User: What surface does this nanobody cover on the bacterial endoribonuclease YbeY?

Target: MISLSINYKVKMPLIFGGFLKKISKVTSTKLKVKKEMDVSLVFVGEMRMKKLNAIYRGQDEVTDVLSFGEVNEIVICFKQAKRQATSSDTSIKQEVGFLFSHGLLHLLGYTHNTGSKYKKMIGLQEDILKKSLKS

Starting nanobody: QVQLVESGGGLVQAGGSLRLSCAASGSTFRYYSSGWYRQAPGKQRELVAAILYGGGIVYADSVKGRFTLSRDNAKNTVYLQMNSLKPEDTAVYYCNVFKYRQYWGQGTQVTVSS

Co-folded model of the target and the binder:
Amino acid sequence: MISLSINYKVKMPLIFGGFLKKISKVTSTKLKVKKEMDVSLVFVGEMRMKKLNAIYRGQDEVTDVLSFGEVNEIVICFKQAKRQATSSDTSIKQEVGFLFSHGLLHLLGYTHNTGSKYKKMIGLQEDILKKSLKS
Amino acid sequence: QVQLVESGGGLVQAGGSLRLSCAASGSTFRYYSSGWYRQAPGKQRELVAAILYGGGIVYADSVKGRFTLSRDNAKNTVYLQMNSLKPEDTAVYYCNVFKYRQYWGQGTQVTVSS
């Protein structure tokens, strides 16, 4: 069972919590997560994301999402998510859901560094997002 | 709604080359994962190559060193350069993009004669 805590370190609309918790519930059910798993989601600004990405990935640039498996934490840059949603002609809700579900699958040990792992991960993510938007 | 149009398929002799193109309309896919799958008669659809939304590229083992995937974000187009083609590469090739859901093209036939 996945329990989600959401922390806002940047000014942003506070309307995504229910949807993000739905994604966690759907993910827990689909992957049969048996152990209690406390996941932290933190929304940050560009400067903090750039710093984290430099420290942990060696890349001196803003990125959209980082996952930290040792502490079960997902970090999303809200301003980057907004830019990506606009660029992709999608809603901010869809973009935040995409980034969170991607990060959550990484915390659960899914990767995309081979063709078979890639195919499996995007199939799972698609199903989770589809089910989470039903309601 | 994303619509995908593949082109560049056809008949080619073994050892030859083809370049597949997939143009997206309706939405930019700069931040999508995108790539190519193929399906030979009587076989399951398999991944050939993909560019992850984060920029990494993966290839099926059977095509590494022969196929090159690239993306032109300004043209909203993904390319698959296929070199050193073999009869075993004969299949319908499908463009795929993924972000919120998967989108598929109609497929383009590639036939490699011996």
């Amino acid at each position: 069972m996945i329990s989600l805590s959401i922390n806002y370190k940047v000014k942003m609309p506070l309307i995504f919590g229910g949807f993000l918790k739905k994604i966690s519930k759907v993910t827990s059910t689909k992957l049969k997560v048996k152990k209690e798993m406390d996941v932290s989601l933190v929304f940050v600004g560009e400067m903090r994301m750039k710093k984290l990405n430099a420290i942990y990935r060696g890349q001196d640039e803003v990125t959209d999402v980082l996952s930290f498996g040792e502490v079960n934490e997902i970090v999303i840059c809200f301003k980057q998510a907004k830019r990506q949603a606009t660029s992709s002609d999608t809603s901010i809700k869809q973009e935040v859901g995409f980034l969170f579900s991607h990060g959550l699958l990484h915390l659960l040990g899914y990767t995309h560094n081979t063709g078979s792992k890639y195919k499996k991960m995007i199939g799972l993510q698609e199903d989770i997002l589809k089910k989470s938007l039903k309601s | 709604q994303v619509q995908l149009v593949e082109s560049g398929g056809g008949l080619v002799q073994a050892g030859g080359s083809l370049r597949l193109s997939c143009a997206a309309s309706g939405s930019t896919f700069r931040y999508y994962s995108s790539g190519w799958y193929r399906q030979a008669p009587g076989k399951q659809r398999e991944l050939v190559a993909a560019i992850l939304y984060g920029g990494g590229i993966v290839y099926a083992d059977s095509v590494k060193g022969r196929f090159t995937l690239s993306r032109d974000n300004a043209k909203n187009t993904v390319y698959l350069q296929m070199n050193s083609l073999k009869p075993e590469d004969t299949a319908v090739y499908y463009c795929n993009v993924f972000k919120y859901r998967q989108y598929w093209g109609q497929g383009t036939q590639v036939t490699v004669s011996s």

Advisor: It covers a mostly helical face, including target Gln84 to Ser88, Gln94 to His102 and Gly115 to Glu126, plus nearby loops. Numbering is sequential along each chain, with no antibody scheme. All structures and binding changes here are computed, not measured.

User: Binder Leu52 in CDR2 rests against target His112 and Tyr118. Does L52R hurt binding?

Advisor: Yes, predicted binding is far worse. The variant has no reliable pose, so I can only infer that a long, charged side chain fits poorly here.

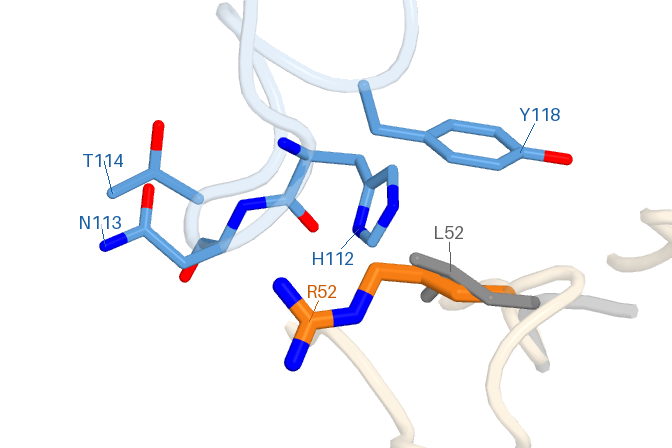
L52R laid onto the earlier pose, with the old side chain gray, the new one orange and target residues, including His112 and Tyr118, blue. Only one of the repeated predictions is pictured each time, with dashes for its possible hydrogen bonds; some don't hold up in repeat predictions, and the text doesn't count them.

User: Binder Gln102 in CDR3 touches target Ile122 and hydrogen-bonds to Glu126 through both backbone and side chain. Does Q102N make it stick better?

Advisor: No, modelled binding is much worse, and no dependable pose emerges. Asparagine keeps the amide but is one carbon shorter, perhaps too short to reach target Glu126.

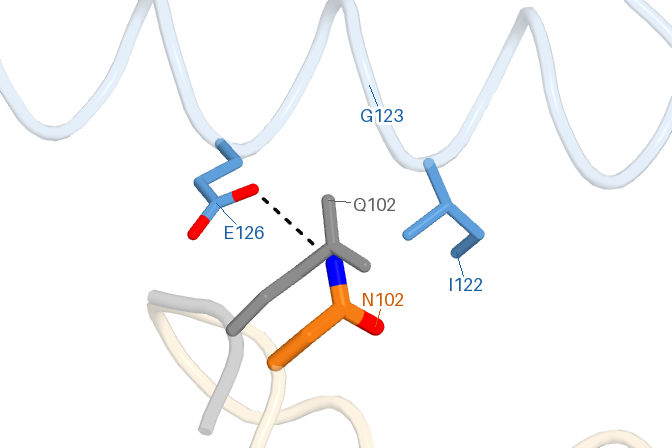
Q102N beside target Ile122 and Glu126.

User: Binder Ser33 in CDR1 contacts target Tyr118. Is S33N expected to enhance or reduce affinity?

Advisor: It is expected to enhance it, and this variant becomes the parent sequence. Asparagine only grazes target Phe98, Tyr118 and Ile122, while binder Arg101 loses contact with target Glu126. The contacts don't explain the gain.

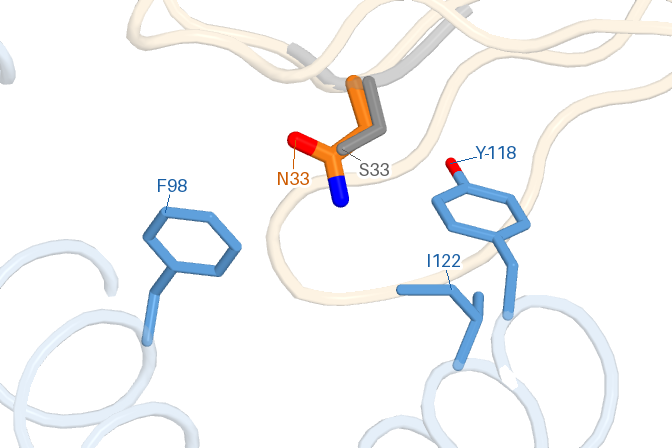
S33N among target Phe98, Tyr118 and Ile122.

User: Binder Phe98 in CDR3 lies against target Phe98, Ile122, Gln125 and Glu126. Is F98Y harmful?

Advisor: Yes, it hurts predicted binding. Tyrosine keeps those contacts and hydrogen-bonds to target Gln125, while binder Asn33 bonds to target Tyr118. The new bonds may not repay the cost of stripping water from the hydroxyl.

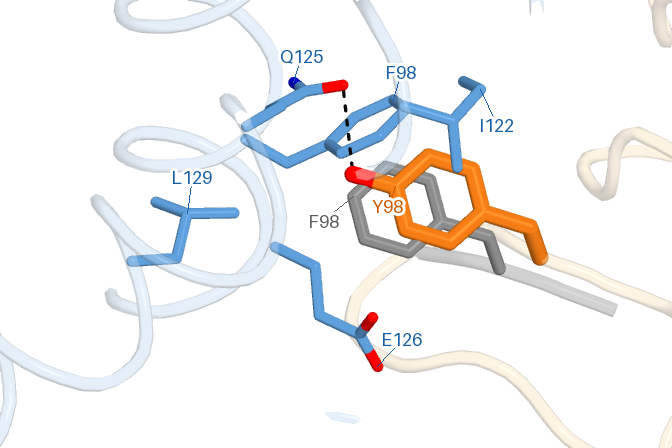
F98Y with target Phe98, Ile122, Gln125 and Glu126.

User: Back at binder Gln102, which hydrogen-bonds to target Glu126, does Q102R improve binding?

Advisor: No, computed binding is far worse. Arginine forms a salt bridge with target Glu126 but gives up glutamine's two hydrogen bonds and its contact with target Ile122. Opposite charge apparently cannot replace that fit.

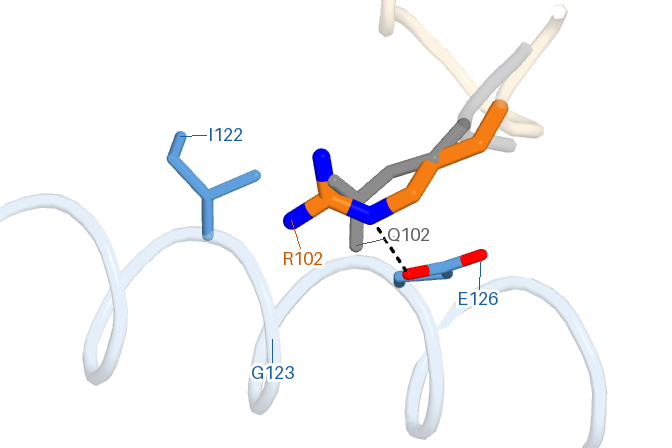
Q102R near target Ile122 and Glu126.

User: Binder Tyr31 in CDR1 leans on target Gln84 and Ser87. Should Y31F raise or lower affinity?

Advisor: Neither is expected, so the parent sequence stays. Phenylalanine keeps both contacts, suggesting that the hydroxyl contributes little.

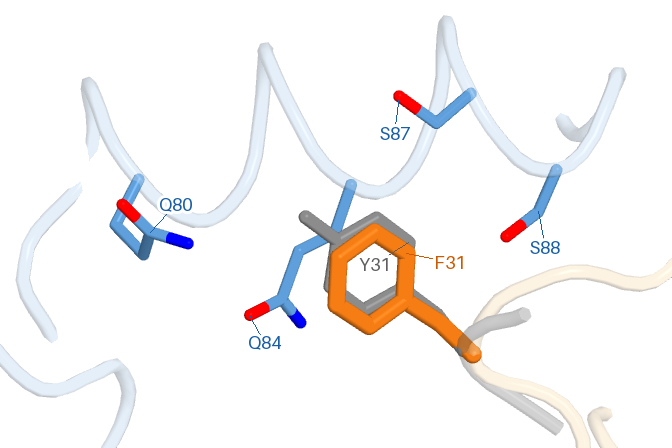
Y31F beside target Gln84 and Ser87.

User: Binder Tyr53 in CDR2 touches target Asp64, Phe98 and Leu99. Does Y53S hurt?

Advisor: Yes, modelled binding weakens. Serine makes no lasting contact, probably because it is too short. Binder Lys99 also loses its salt bridge to target Glu95, which binder Tyr32 now engages.

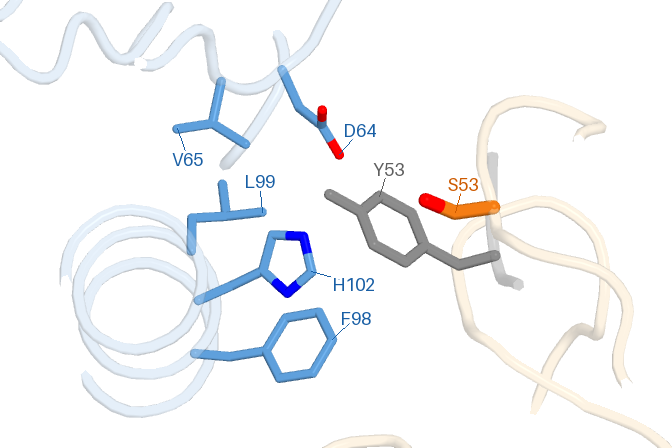
Y53S with target Asp64, Phe98 and Leu99.

User: Does Y53H, replacing that same tyrosine, give a better hold?

Advisor: Yes, predicted binding improves, and the substitution joins the parent sequence. Histidine stays against target Phe98 and hydrogen-bonds to Asp64. A polar ring seems to suit this boundary between acidic and hydrophobic surface.

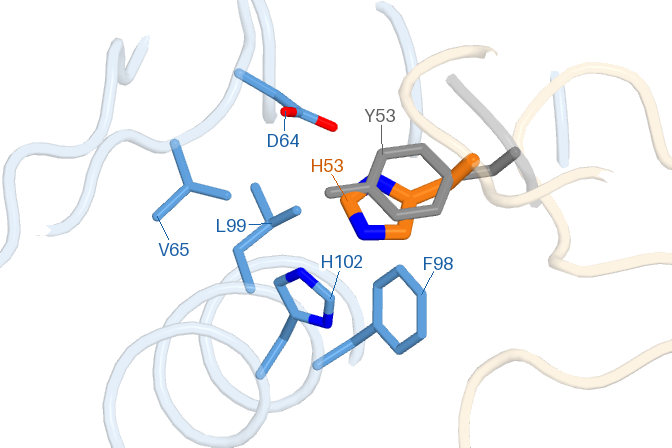
Y53H with target Asp64, Phe98 and His102.

User: Binder Tyr32 in CDR1 rests on target Ser88. Is Y32D likely to enhance or reduce affinity?

Advisor: It is expected to reduce it greatly. Aspartate finds no steady partner, and the binder adopts a different pose. Losing the ring and placing negative charge near target Glu95 may both contribute.

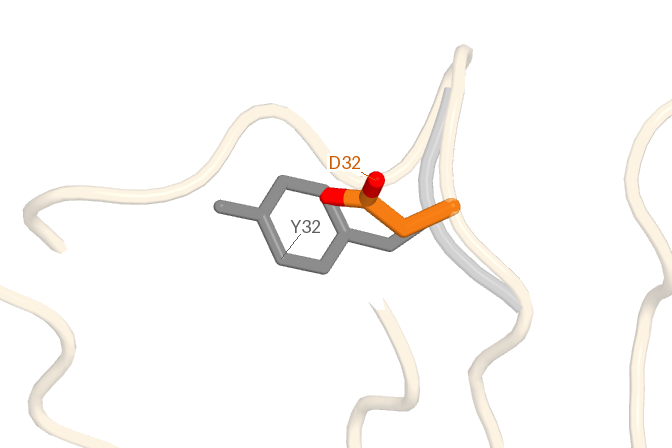
Y32D with the old binder laid onto the new pose and no target residue close enough to draw.

User: Binder Leu52 still meets target His112 and Tyr118. Does L52N weaken binding?

Advisor: No, predicted binding is essentially unchanged, and leucine stays. Asparagine keeps both contacts and hydrogen-bonds to target His112, while binder Tyr32 replaces Lys99 at target Glu95. A polar residue of similar size appears tolerable.

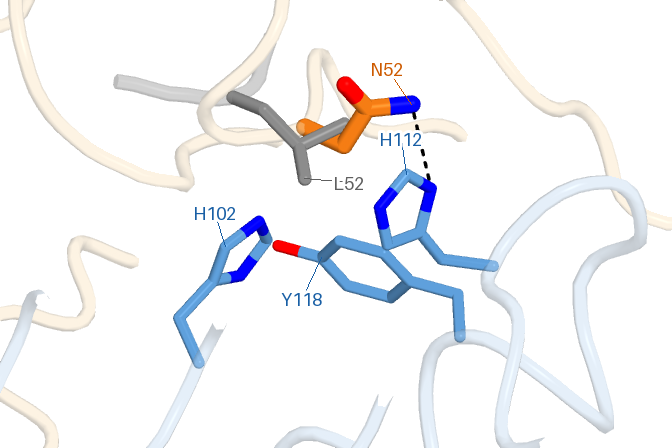
L52N beside target His112 and Tyr118.

User: Binder Asn33 only brushes target Phe98, Tyr118 and Ile122. Does N33A help it stick?

Advisor: No, computed binding is much worse. Alanine contacts target Tyr118, but binder Tyr31 leaves target Ser87 and binder Lys99 loses its salt bridge. Those losses also accompany the neutral L52N, so they are a poor explanation. Asparagine may simply fill this space better than alanine or serine.

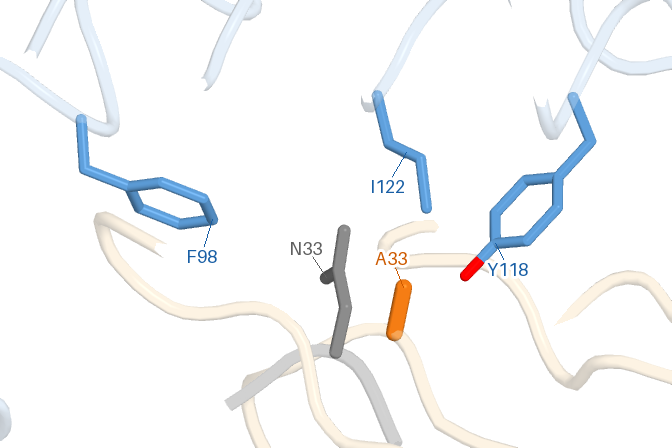
N33A among target Phe98, Tyr118 and Ile122.

User: Binder Tyr31 still touches target Gln84 and Ser87. With binder His53 present, does Y31F raise or lower affinity?

Advisor: Again, neither is expected, and tyrosine stays. Both contacts persist, so the ring alone seems sufficient.

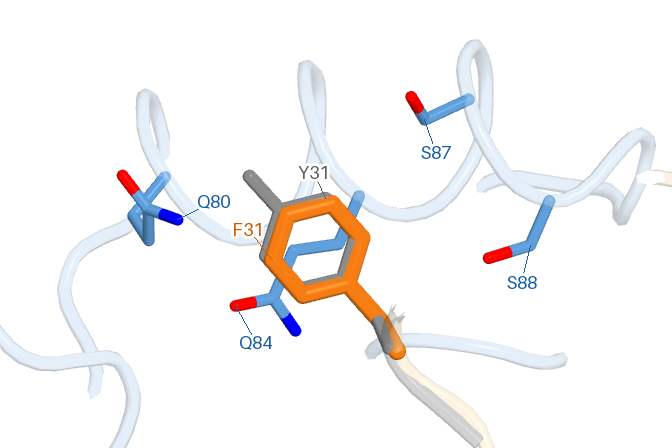
Y31F near target Gln84 and Ser87.

User: Binder Phe98 spans target Phe98, Ile122, Gln125 and Glu126. Does F98L hurt?

Advisor: Yes, predicted binding falls sharply. Leucine reaches only target Phe98 and Ile122, and binder His53 loses its contact with target Phe98. Hydrophobicity without the broad ring appears insufficient.

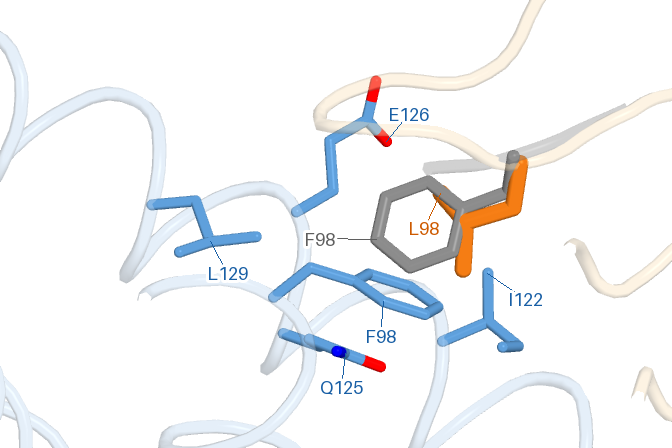
F98L with target Phe98, Ile122, Gln125 and Glu126.

User: Binder Gly26 in CDR1 just skims target Asp89. Does G26S tighten binding?

Advisor: No, modelled binding is worse. Serine only grazes target Ser87 and Ser88, and binder His53 loses its hydrogen bond to target Asp64. Glycine may permit a loop shape that serine disfavors.

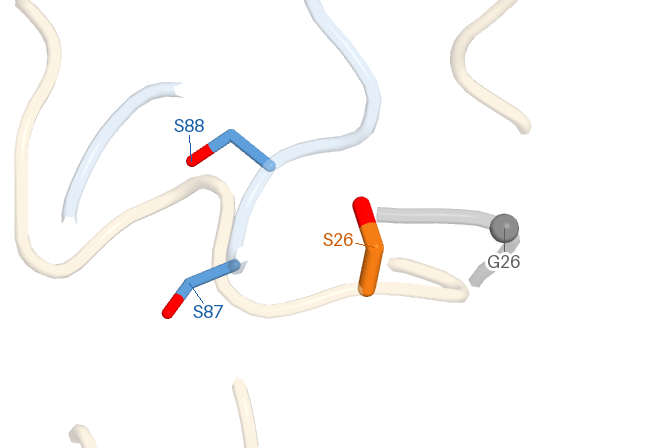
G26S near target Ser87 and Ser88, with the old binder laid onto the new pose.

User: Binder Thr28 in CDR1 sits against target Ser87. Is T28V expected to enhance or reduce affinity?

Advisor: A large reduction is expected. Valine makes only glancing contact with target Ser88, and binder His53 again loses its bond to target Asp64. Valine resembles threonine in shape, so the hydroxyl probably matters beside these polar serines.

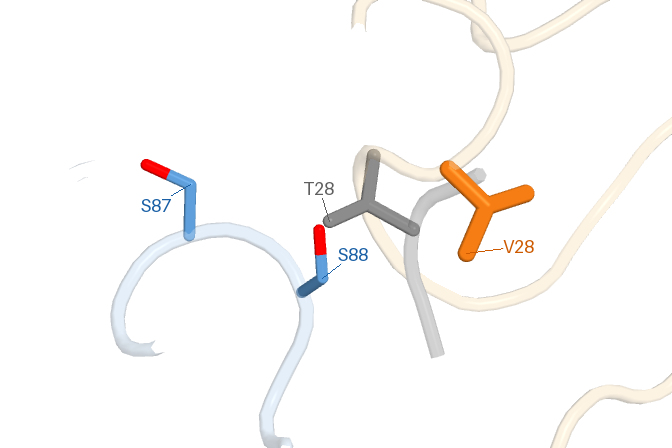
T28V beside target Ser87 and Ser88.

User: Returning to binder Leu52, against target His112 and Tyr118, does L52P hurt?

Advisor: No, it helps predicted binding and enters the parent sequence. Proline keeps both contacts. Binder Thr28 and Tyr32 gain hydrogen bonds to target Ser88, and the tyrosine also bonds to the backbone of target Gln84, while binder Tyr37 and Arg45 release target Lys119. A compact, rigid residue may reseat the binder in a way that favors CDR1.

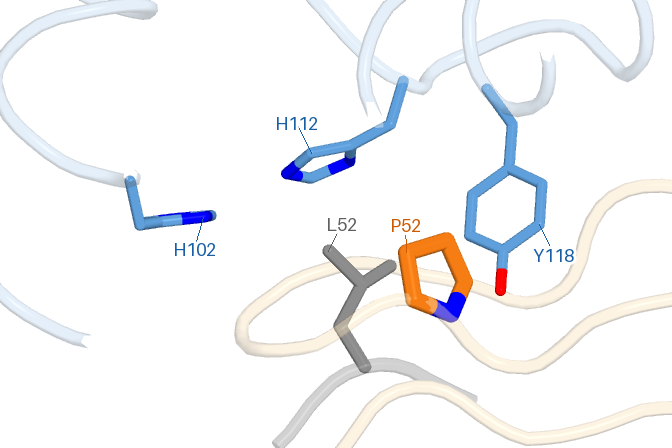
L52P beside target His112 and Tyr118.

User: Binder Phe98 now touches target Ile122, Gln125 and Glu126. Does F98Y improve binding in this setting?

Advisor: No, computed binding is far worse. Tyrosine hydrogen-bonds to the backbone of target Glu126 but loses Gln125. Binder Thr28 loses its bond to target Ser88, and binder Tyr100 leaves target Leu133. The hydroxyl again seems poorly accommodated.

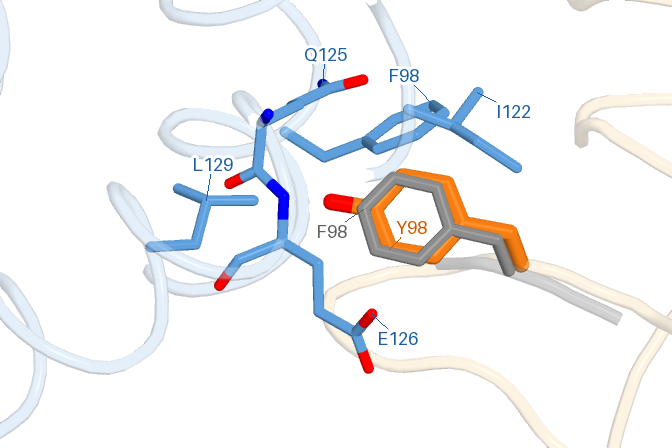
F98Y near target Ile122, Gln125 and Glu126.

User: Binder Tyr32 now hydrogen-bonds to target Gln84, Ser88 and Glu95 and touches target Phe98. Should Y32H raise or lower affinity?

Advisor: Neither is expected, so tyrosine stays. Histidine keeps the bond to target Glu95 and the contact with target Phe98, though its other bonds go. A ring that can donate a hydrogen bond may be enough.

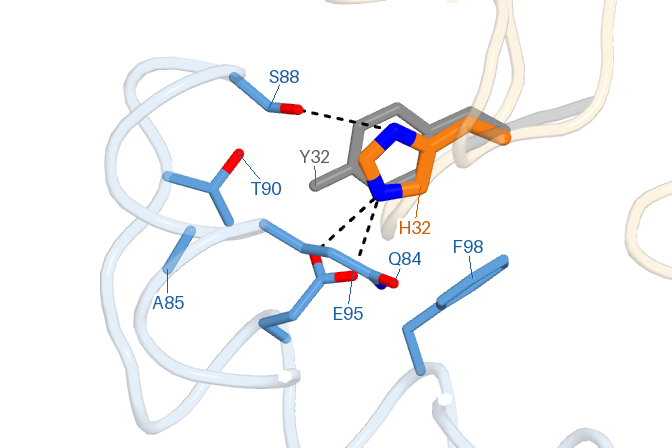
Y32H with target Gln84, Ser88, Glu95 and Phe98.

User: Which design comes out best overall?

Advisor: The S33N/L52P/Y53H variant, which has a confidently modelled interface and is predicted to bind far better than the start.

Final nanobody: QVQLVESGGGLVQAGGSLRLSCAASGSTFRYYNSGWYRQAPGKQRELVAAIPHGGGIVYADSVKGRFTLSRDNAKNTVYLQMNSLKPEDTAVYYCNVFKYRQYWGQGTQVTVSS

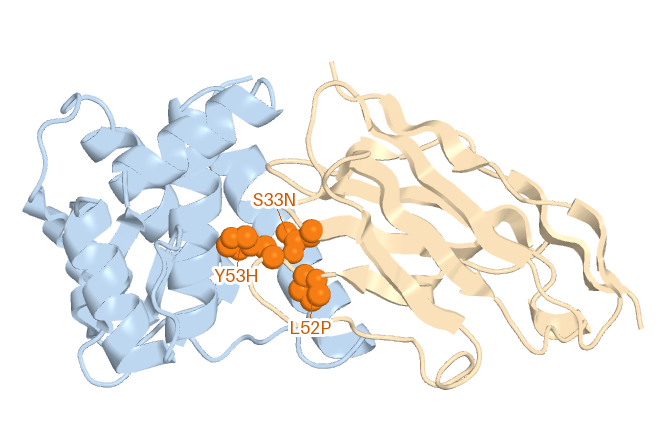
The final complex, with the target pale blue, the binder pale orange and the S33N/L52P/Y53H side chains as orange spheres.

User: What does this target want from a binder?

Advisor: In CDR2, the predictions favor a compact residue at 52, preferably proline, against target His112 and Tyr118, and histidine at 53 to link target Asp64 and Phe98. In CDR3, they favor phenylalanine at 98 over target Ile122 and Gln125, and glutamine at 102 to hydrogen-bond with target Glu126. In CDR1, they favor glycine at 26, threonine at 28 beside the target's serines, a hydrogen-bonding ring at 32 facing target Glu95, and asparagine at 33. Binder position 31 accepts tyrosine or phenylalanine.

They disfavor arginine at binder positions 52 and 102, aspartate at 32, a hydroxyl on the ring at 98, and trimming to Ala33, Ser53, Leu98 or Asn102. On this surface, an added hydrogen bond or salt bridge seems to count for less than a side chain of the appropriate size and shape.